# A minibinder on the surface of an AB hydrolase-1 domain-containing protein

The surface that this binder covered on its target, an AB hydrolase-1 domain-containing protein, combined a hydrophobic patch of leucines and tryptophan, an alanine-rich helix, and a loop presenting backbone groups and an arginine. The binder was a chain of 63 residues with three helices. All structures and binding outcomes described here came from computation, not experiment.

Target sequence: MRAESRPTFVFVHGGSSNARAWGPLQNELALLGHRSHAVDLPGHGDRAGGPAAYFRQPQDVAALAAAPSPVRGVTLQDNVRHVAGVVRRLAELGPVVLVGNSLGGLTISAVANAVPDLLDRVVYLSALCLADPAMLTGPWDVVDDNLLDAAAARIAVPGVRDPGVTRLNWRAAHADAGLFAELKAAIMADADDHLFRVLLDSLDPDENHSVLEPAAVVRADGWGRVPHTYVRLSEDRAITPAVQDFMIRKADEVTPGNPFEVRTVAASHVGYFSRPEVFARLLADLV

Starting binder sequence: SIEEEAKKAAKEFLKYVEEHGGKVTVELFFKFLKKKGYHFTFFYIFLQSYVLNYGDELKEEMK

Predicted complex (target, then binder):
């Protein structure tokens, strides 16, 4: 009977994000009769996703610069332990489909390496997929003309004393029309300004990029045993289609007998947030 | 380690800044990354965090 249960979708957010970003998609999936669970990775969202100074109105910039980071010391293995624990519990109820976006691709890749037998499918929503240890630092043989790096650099808070941690003041964009436009162009160009303000308020300031570890590199004997889907976002200006295509090609070299199933959606980087009904149908069709 | 690579690259960047007017800017940072062949966002972000967070201490170490 359990083998006939519908799968549970498990959602793993990207950098500076949290479980709240998946809410609209989860609501649409529920309308289609699909169960889902969205995690907060260690130090994100409800797991202490930002210092009090970040949330004050007006913000206390000096206090924000000085505040300890909730992601200090977080490793890729901490992320894997958390997500694999959730996956193990849900696998007792039926099949599990693990879904990641952006930086969350590192976590779902490492989970698929560690516990491939617990997963029915791993899905990349314009997420990082590293097929080669050299990809941890680059250079990559692809042109990357993304809009996110320069825009994010303008909101970076200096002085954070934790290795690998960045602190981004997303909320500064509310008061700076030029900055708002630059960030929106990179992340959510095809949705209205109101929805982007909702996204900005949902984001966490801190991310620990030390999760960029060798264990995230996909392996044939782990990740390669799991069916995998890449949802290619053709309008993504944060992880551009050229970079997405590069990662797909490199990953297919690891397991040529189990290539990515590729689905293309004309959506921005966070299309699952701005157009949740489209992504809900896409995910439902995979199962 | 990624941290060791980032610290080394940050020191090289700060030297590059001195050679190009002494002011750290986003534009100069991306020119440096392109010159060194670092293109991918996540190493850039790690390296940027090093320069922003430890730049003064790195400058003292370089004296």

Each step made one or two swaps in the parent, meaning the best design up to that point. Residues numbered above 100 belong to the target, and the rest to the binder.

## Helix 3 and the target's Arg161 loop

Step 1 was Q48V+E57Y. In the binder's third helix, Gln48 had rested on target Ala153, while Glu57 had formed a salt bridge with Arg161. The pair came out behind in the prediction and was dropped. The variant could not be placed reliably on the target, and neither swap could be blamed alone.

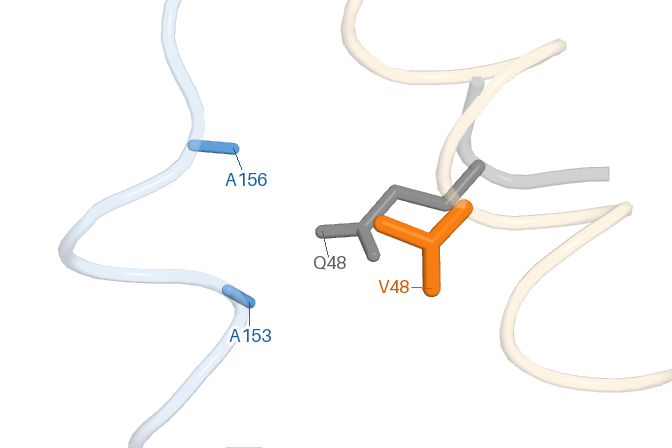
The Q48V swap beside target Ala153 and Ala156, with the old side chain in gray, the new one in orange and target residues in blue. The close-ups each come from a single predicted structure, whose polar contacts are dashed; the description keeps to bonds found in a majority of the models.

Step 2, E57W, changed only the glutamate paired with Arg161. Predicted affinity fell, and the parent stayed. No dependable binding arrangement emerged, so either the lost charge or the bulky indole ring might have been responsible.

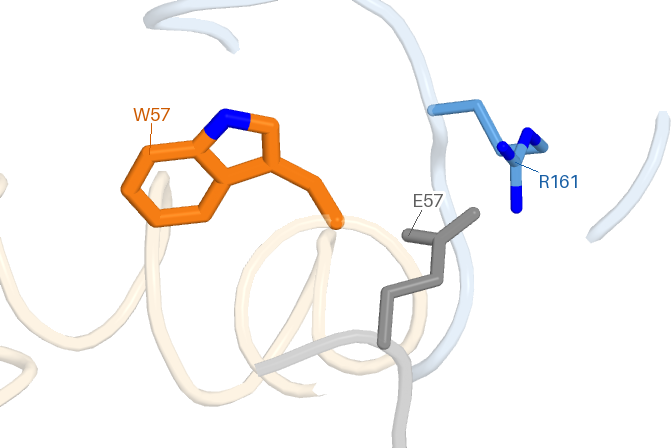
The E57W swap with target Arg161.

Step 3, N53H, replaced an asparagine that hydrogen-bonded to the backbone of target Gly159, Val160 and Val165. The swap was predicted to destabilize the complex and was set aside. The binder's placement became uncertain; perhaps histidine fitted this loop less well than the small amide did.

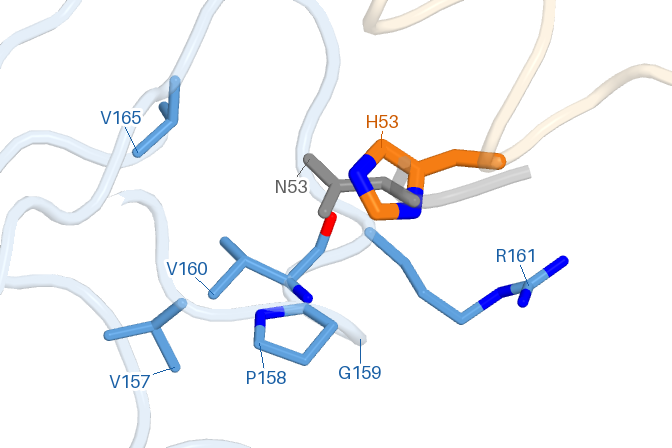
The N53H swap among target Gly159, Val160, Arg161 and Val165.

## The binder's loop and the length of helix 3

Step 4, H39N, altered a binder loop residue that only grazed target Pro139, Trp140, Val142 and Asp144. Predicted affinity was essentially unchanged, and histidine stayed. Asn39 hydrogen-bonded to the Met135 backbone and lay against Trp140, but binder Val26 lost contact with Ala153, possibly offsetting those gains.

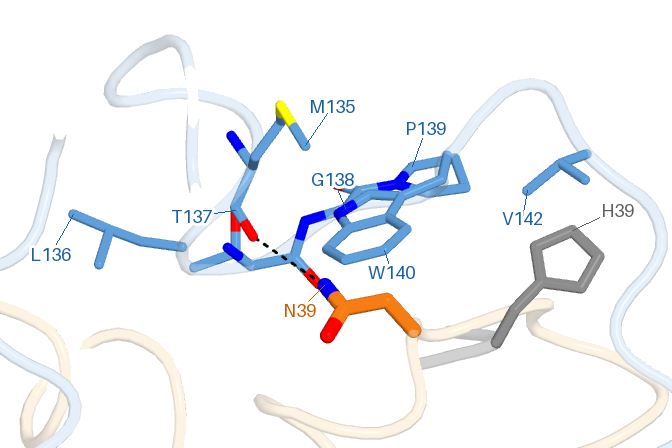
The H39N swap near target Met135, Pro139, Trp140 and Val142.

Step 5, E57Q, exchanged the salt-bridge partner of Arg161 for its neutral counterpart. The variant came out level in the prediction and was not adopted. Gln57 made no lasting target contact; binder Glu5 gained packing on Thr137, while Val26 and Tyr54 lost some of theirs. The salt bridge thus appeared dispensable, which suggested that aromatic bulk had been the trouble with tryptophan, and perhaps with tyrosine.

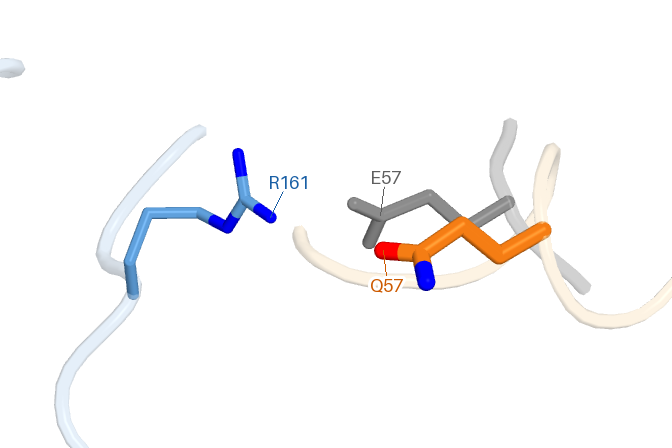
The E57Q swap with target Arg161.

Step 6 was F42Q+L52H. Phe42 had sat among target Leu103, Leu128 and Leu212, and Leu52 against Pro158. Together the swaps were expected to hurt, and both were discarded. The model settled on no clear binding geometry. Putting polar groups at two hydrophobic contacts was a plausible cause, though their separate costs were unknown.

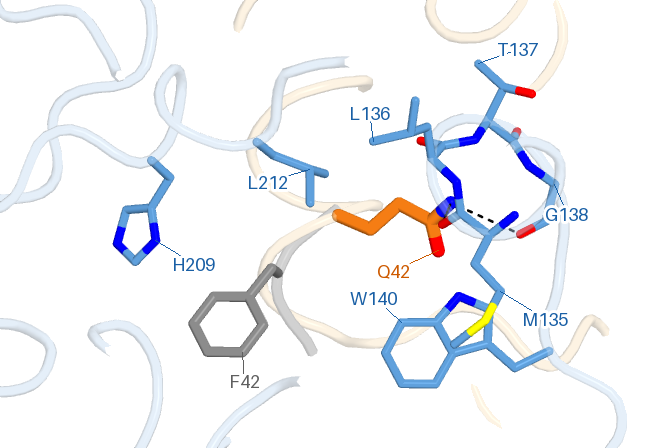
The F42Q swap near target Leu136, Trp140, His209 and Leu212.

## Helices 1 and 2 and their neighbors

Step 7, F30I, replaced a helix 2 ring lying against target Asp149 and Ala150. Predicted affinity rose sharply, and this variant became the parent. Ile30 touched the same two residues, but the binder shifted: Val26 reached Arg154, Glu27 formed a salt bridge with that arginine, and Glu5 met Thr137. Meanwhile, Phe42 left Leu212 and Phe43 left Thr137. The smaller side chain probably let helix 2 settle more favorably against the target helix.

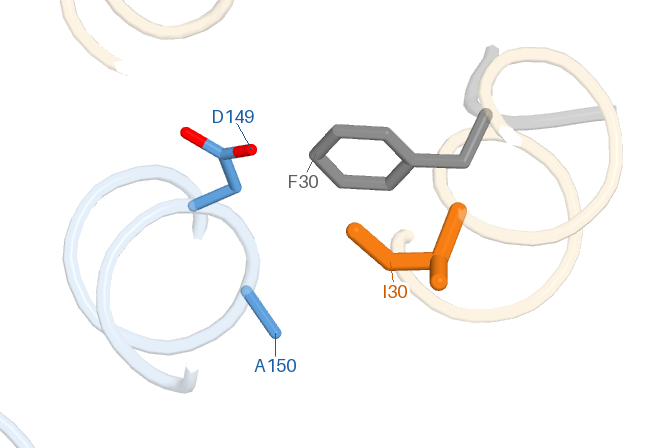
The F30I swap against target Asp149 and Ala150.

Step 8 was I2V+Y54T. Ile2, in helix 1, had touched target His209 and Leu212, while Tyr54 had lain along Arg161 and hydrogen-bonded to its backbone. The combination was expected to reduce affinity and was not kept. Val2 touched Leu136 and Leu212, and Ile45 gained Thr166, but Thr54 made no steady contact and Asn53 lost its backbone hydrogen bond to Arg161. A looser hold on that loop may have mattered, as may the lost contact with His209.

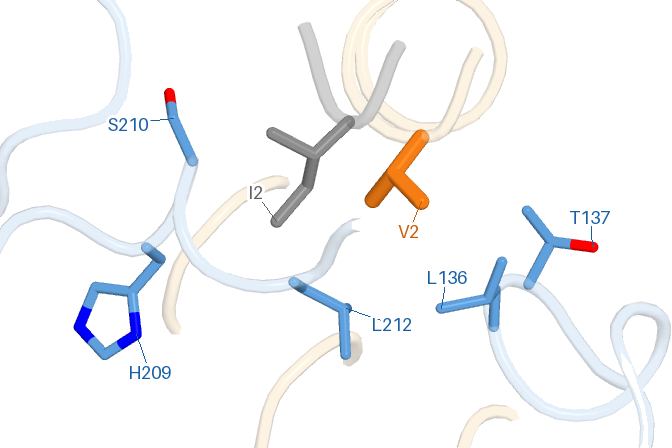
The I2V swap near target Leu136, His209 and Leu212.

Step 9, A6L, enlarged a helix 1 alanine that had no consistent contact with the target. It came out far ahead in the prediction and was carried forward. Leu6 packed against His209, which also gained a hydrogen bond from binder Glu3 while losing contact with Ile45. In addition, Phe46 reached Leu212 and Ser49 hydrogen-bonded to Thr166. Leucine likely filled space that a methyl group could not span.

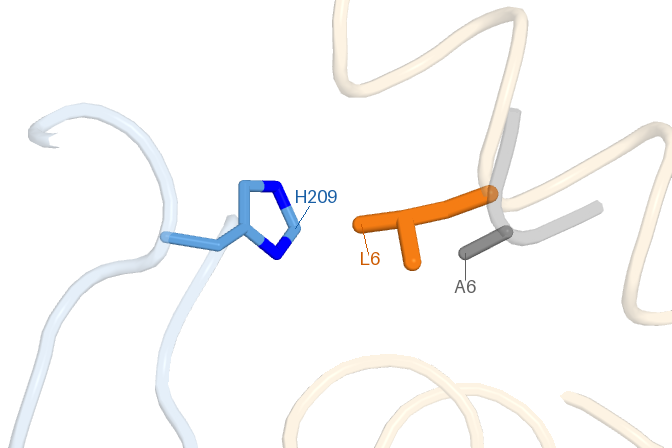
The A6L swap beside target His209.

## Along the target's backbone

Step 10 was F40N+Q48F. Phe40, in the binder's loop, had contacted target Leu128, Trp140 and Leu212, and Gln48 had touched Ala153. The pair was predicted to stabilize the complex, and both swaps entered the parent. Asn40 hydrogen-bonded to the backbone of Met135, Leu136 and Thr137, while Phe48 covered Ala153. Elsewhere, Tyr38 gained Val142, Phe46 gained Val211, and Asn53 lost its bond to Val165. The benefit could have come from the refitted loop, a more hydrophobic partner for Ala153, or both.

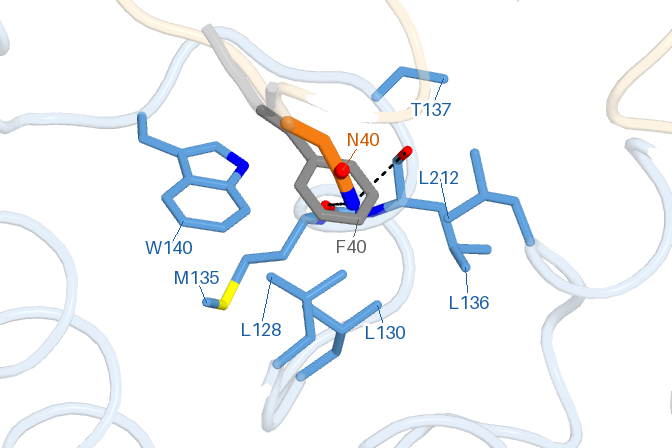
The F40N swap among target Leu128, Met135, Leu136, Thr137 and Trp140.

Step 11, N53F, removed the amide still bonded to the backbone of Gly159 and Val160. Predicted affinity held steady, and asparagine was retained. Phe53 spread across target Val160, Arg161, Asp162 and Pro163, apparently trading hydrogen bonds for packing. Size alone therefore seemed unlikely to explain the histidine result, although that swap had been made in a different parent.

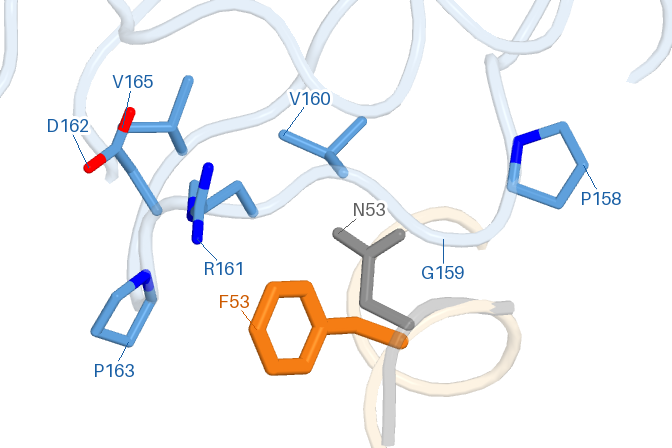
The N53F swap along target Val160, Arg161, Asp162 and Pro163.

Step 12, N40P, replaced the asparagine bonded to the target backbone from Met135 to Thr137. The swap was expected neither to help nor to hurt, and the parent stood. Pro40 kept only the Trp140 contact, and Thr41 and Phe46 lost some packing, but His39 and Asn53 gained bonds to the backbone of Thr137 and Val165, respectively. Since proline cannot donate hydrogen bonds, those of Asn40 appeared replaceable.

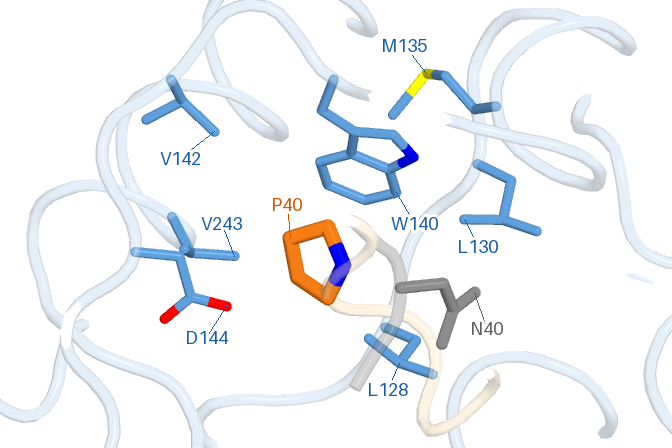
The N40P swap near target Leu128, Met135 and Trp140.

## Side chains along helices 2 and 3

Step 13 was E27L+L52I. Glu27 had paired with target Arg154, and Leu52 had rested on Ala156 and Pro158. The variant tied with the parent in the prediction and was left behind. Leu27 had no stable partner, whereas Ile52 preserved both contacts. Tyr44, Phe48 and Tyr50 gained packing, and Ile45 lost Leu168. Either this salt bridge contributed little or the new packing made up for it.

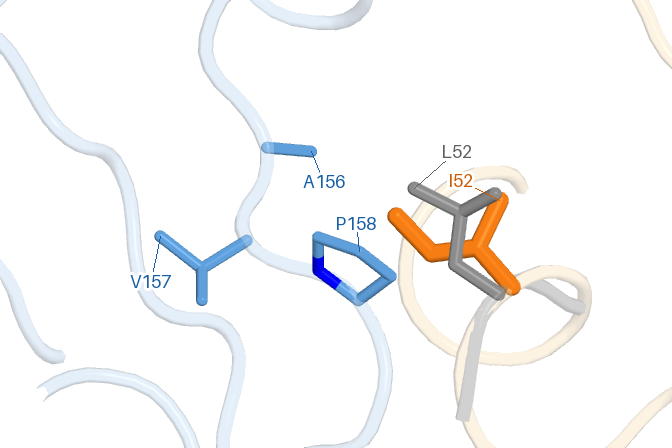
The L52I swap beside target Ala156, Val157 and Pro158.

Step 14, F46A, removed a helix 3 ring that touched target Thr166, Glu207, His209, Val211 and Leu212. Predicted affinity scarcely moved, and phenylalanine remained. Ala46 reached only His209, and Ser49 lost its hydrogen bond to Thr166. The contacts did not explain why such a loss was tolerated.

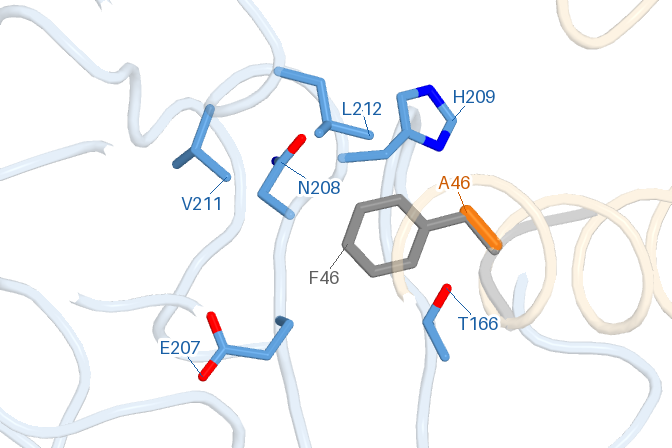
The F46A swap among target Thr166, Glu207, His209, Val211 and Leu212.

Step 15, F29V, shortened a helix 2 residue that merely brushed target Ala153. The prediction showed no appreciable change, and the swap was not retained. Val29 made no persistent contact, consistent with a peripheral position.

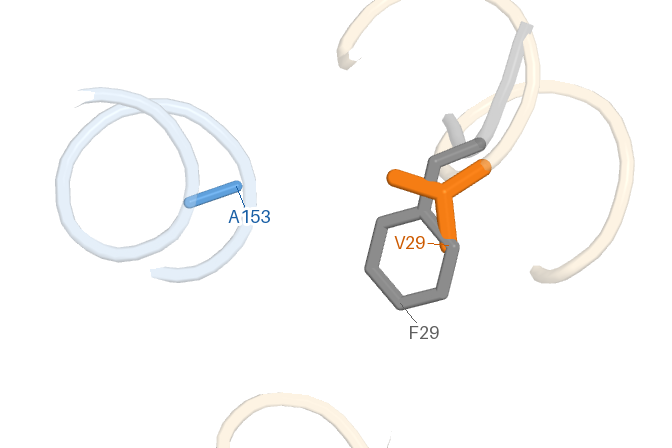
The F29V swap near target Ala153.

## The interface as a whole

The best design was the one from step 10, carrying A6L+F30I+F40N+Q48F. It came out far ahead of the start in the prediction, with a confidently modelled interface.

Final binder sequence: SIEEELKKAAKEFLKYVEEHGGKVTVELFIKFLKKKGYHNTFFYIFLFSYVLNYGDELKEEMK

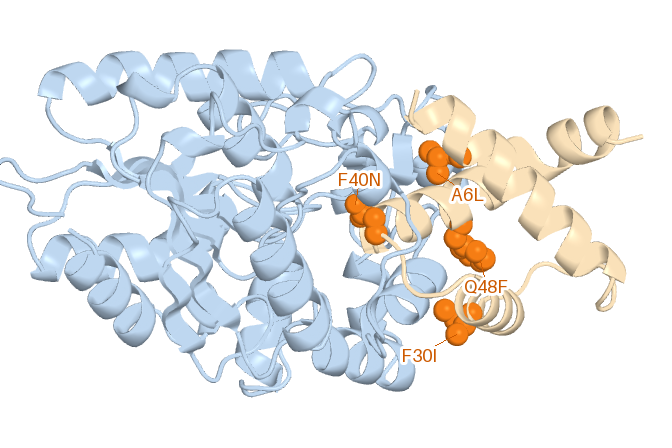
The whole final complex, with the target in pale blue, the binder in pale orange and the side chains that differ from the start as orange spheres.

The predictions most clearly favored aliphatic side chains at two binder positions: leucine at 6 against target His209, and isoleucine rather than phenylalanine at 30 against Asp149 and Ala150. They also favored Asn40 together with Phe48, although proline served about as well at 40. Hydrophobic residues at 42 and 52, facing the target's leucine patch and Pro158, appeared worth keeping, as did Ile2 and Tyr54, though these were changed only in pairs.

The salt bridges from positions 27 and 57 and the rings at 29 and 46 could each be given up with little predicted effect, and position 53 accepted asparagine or phenylalanine. The predictions argued against tryptophan at 57, histidine at 53, Val48 combined with Tyr57, polar residues at both 42 and 52, and shortening the side chains at 2 and 54 together.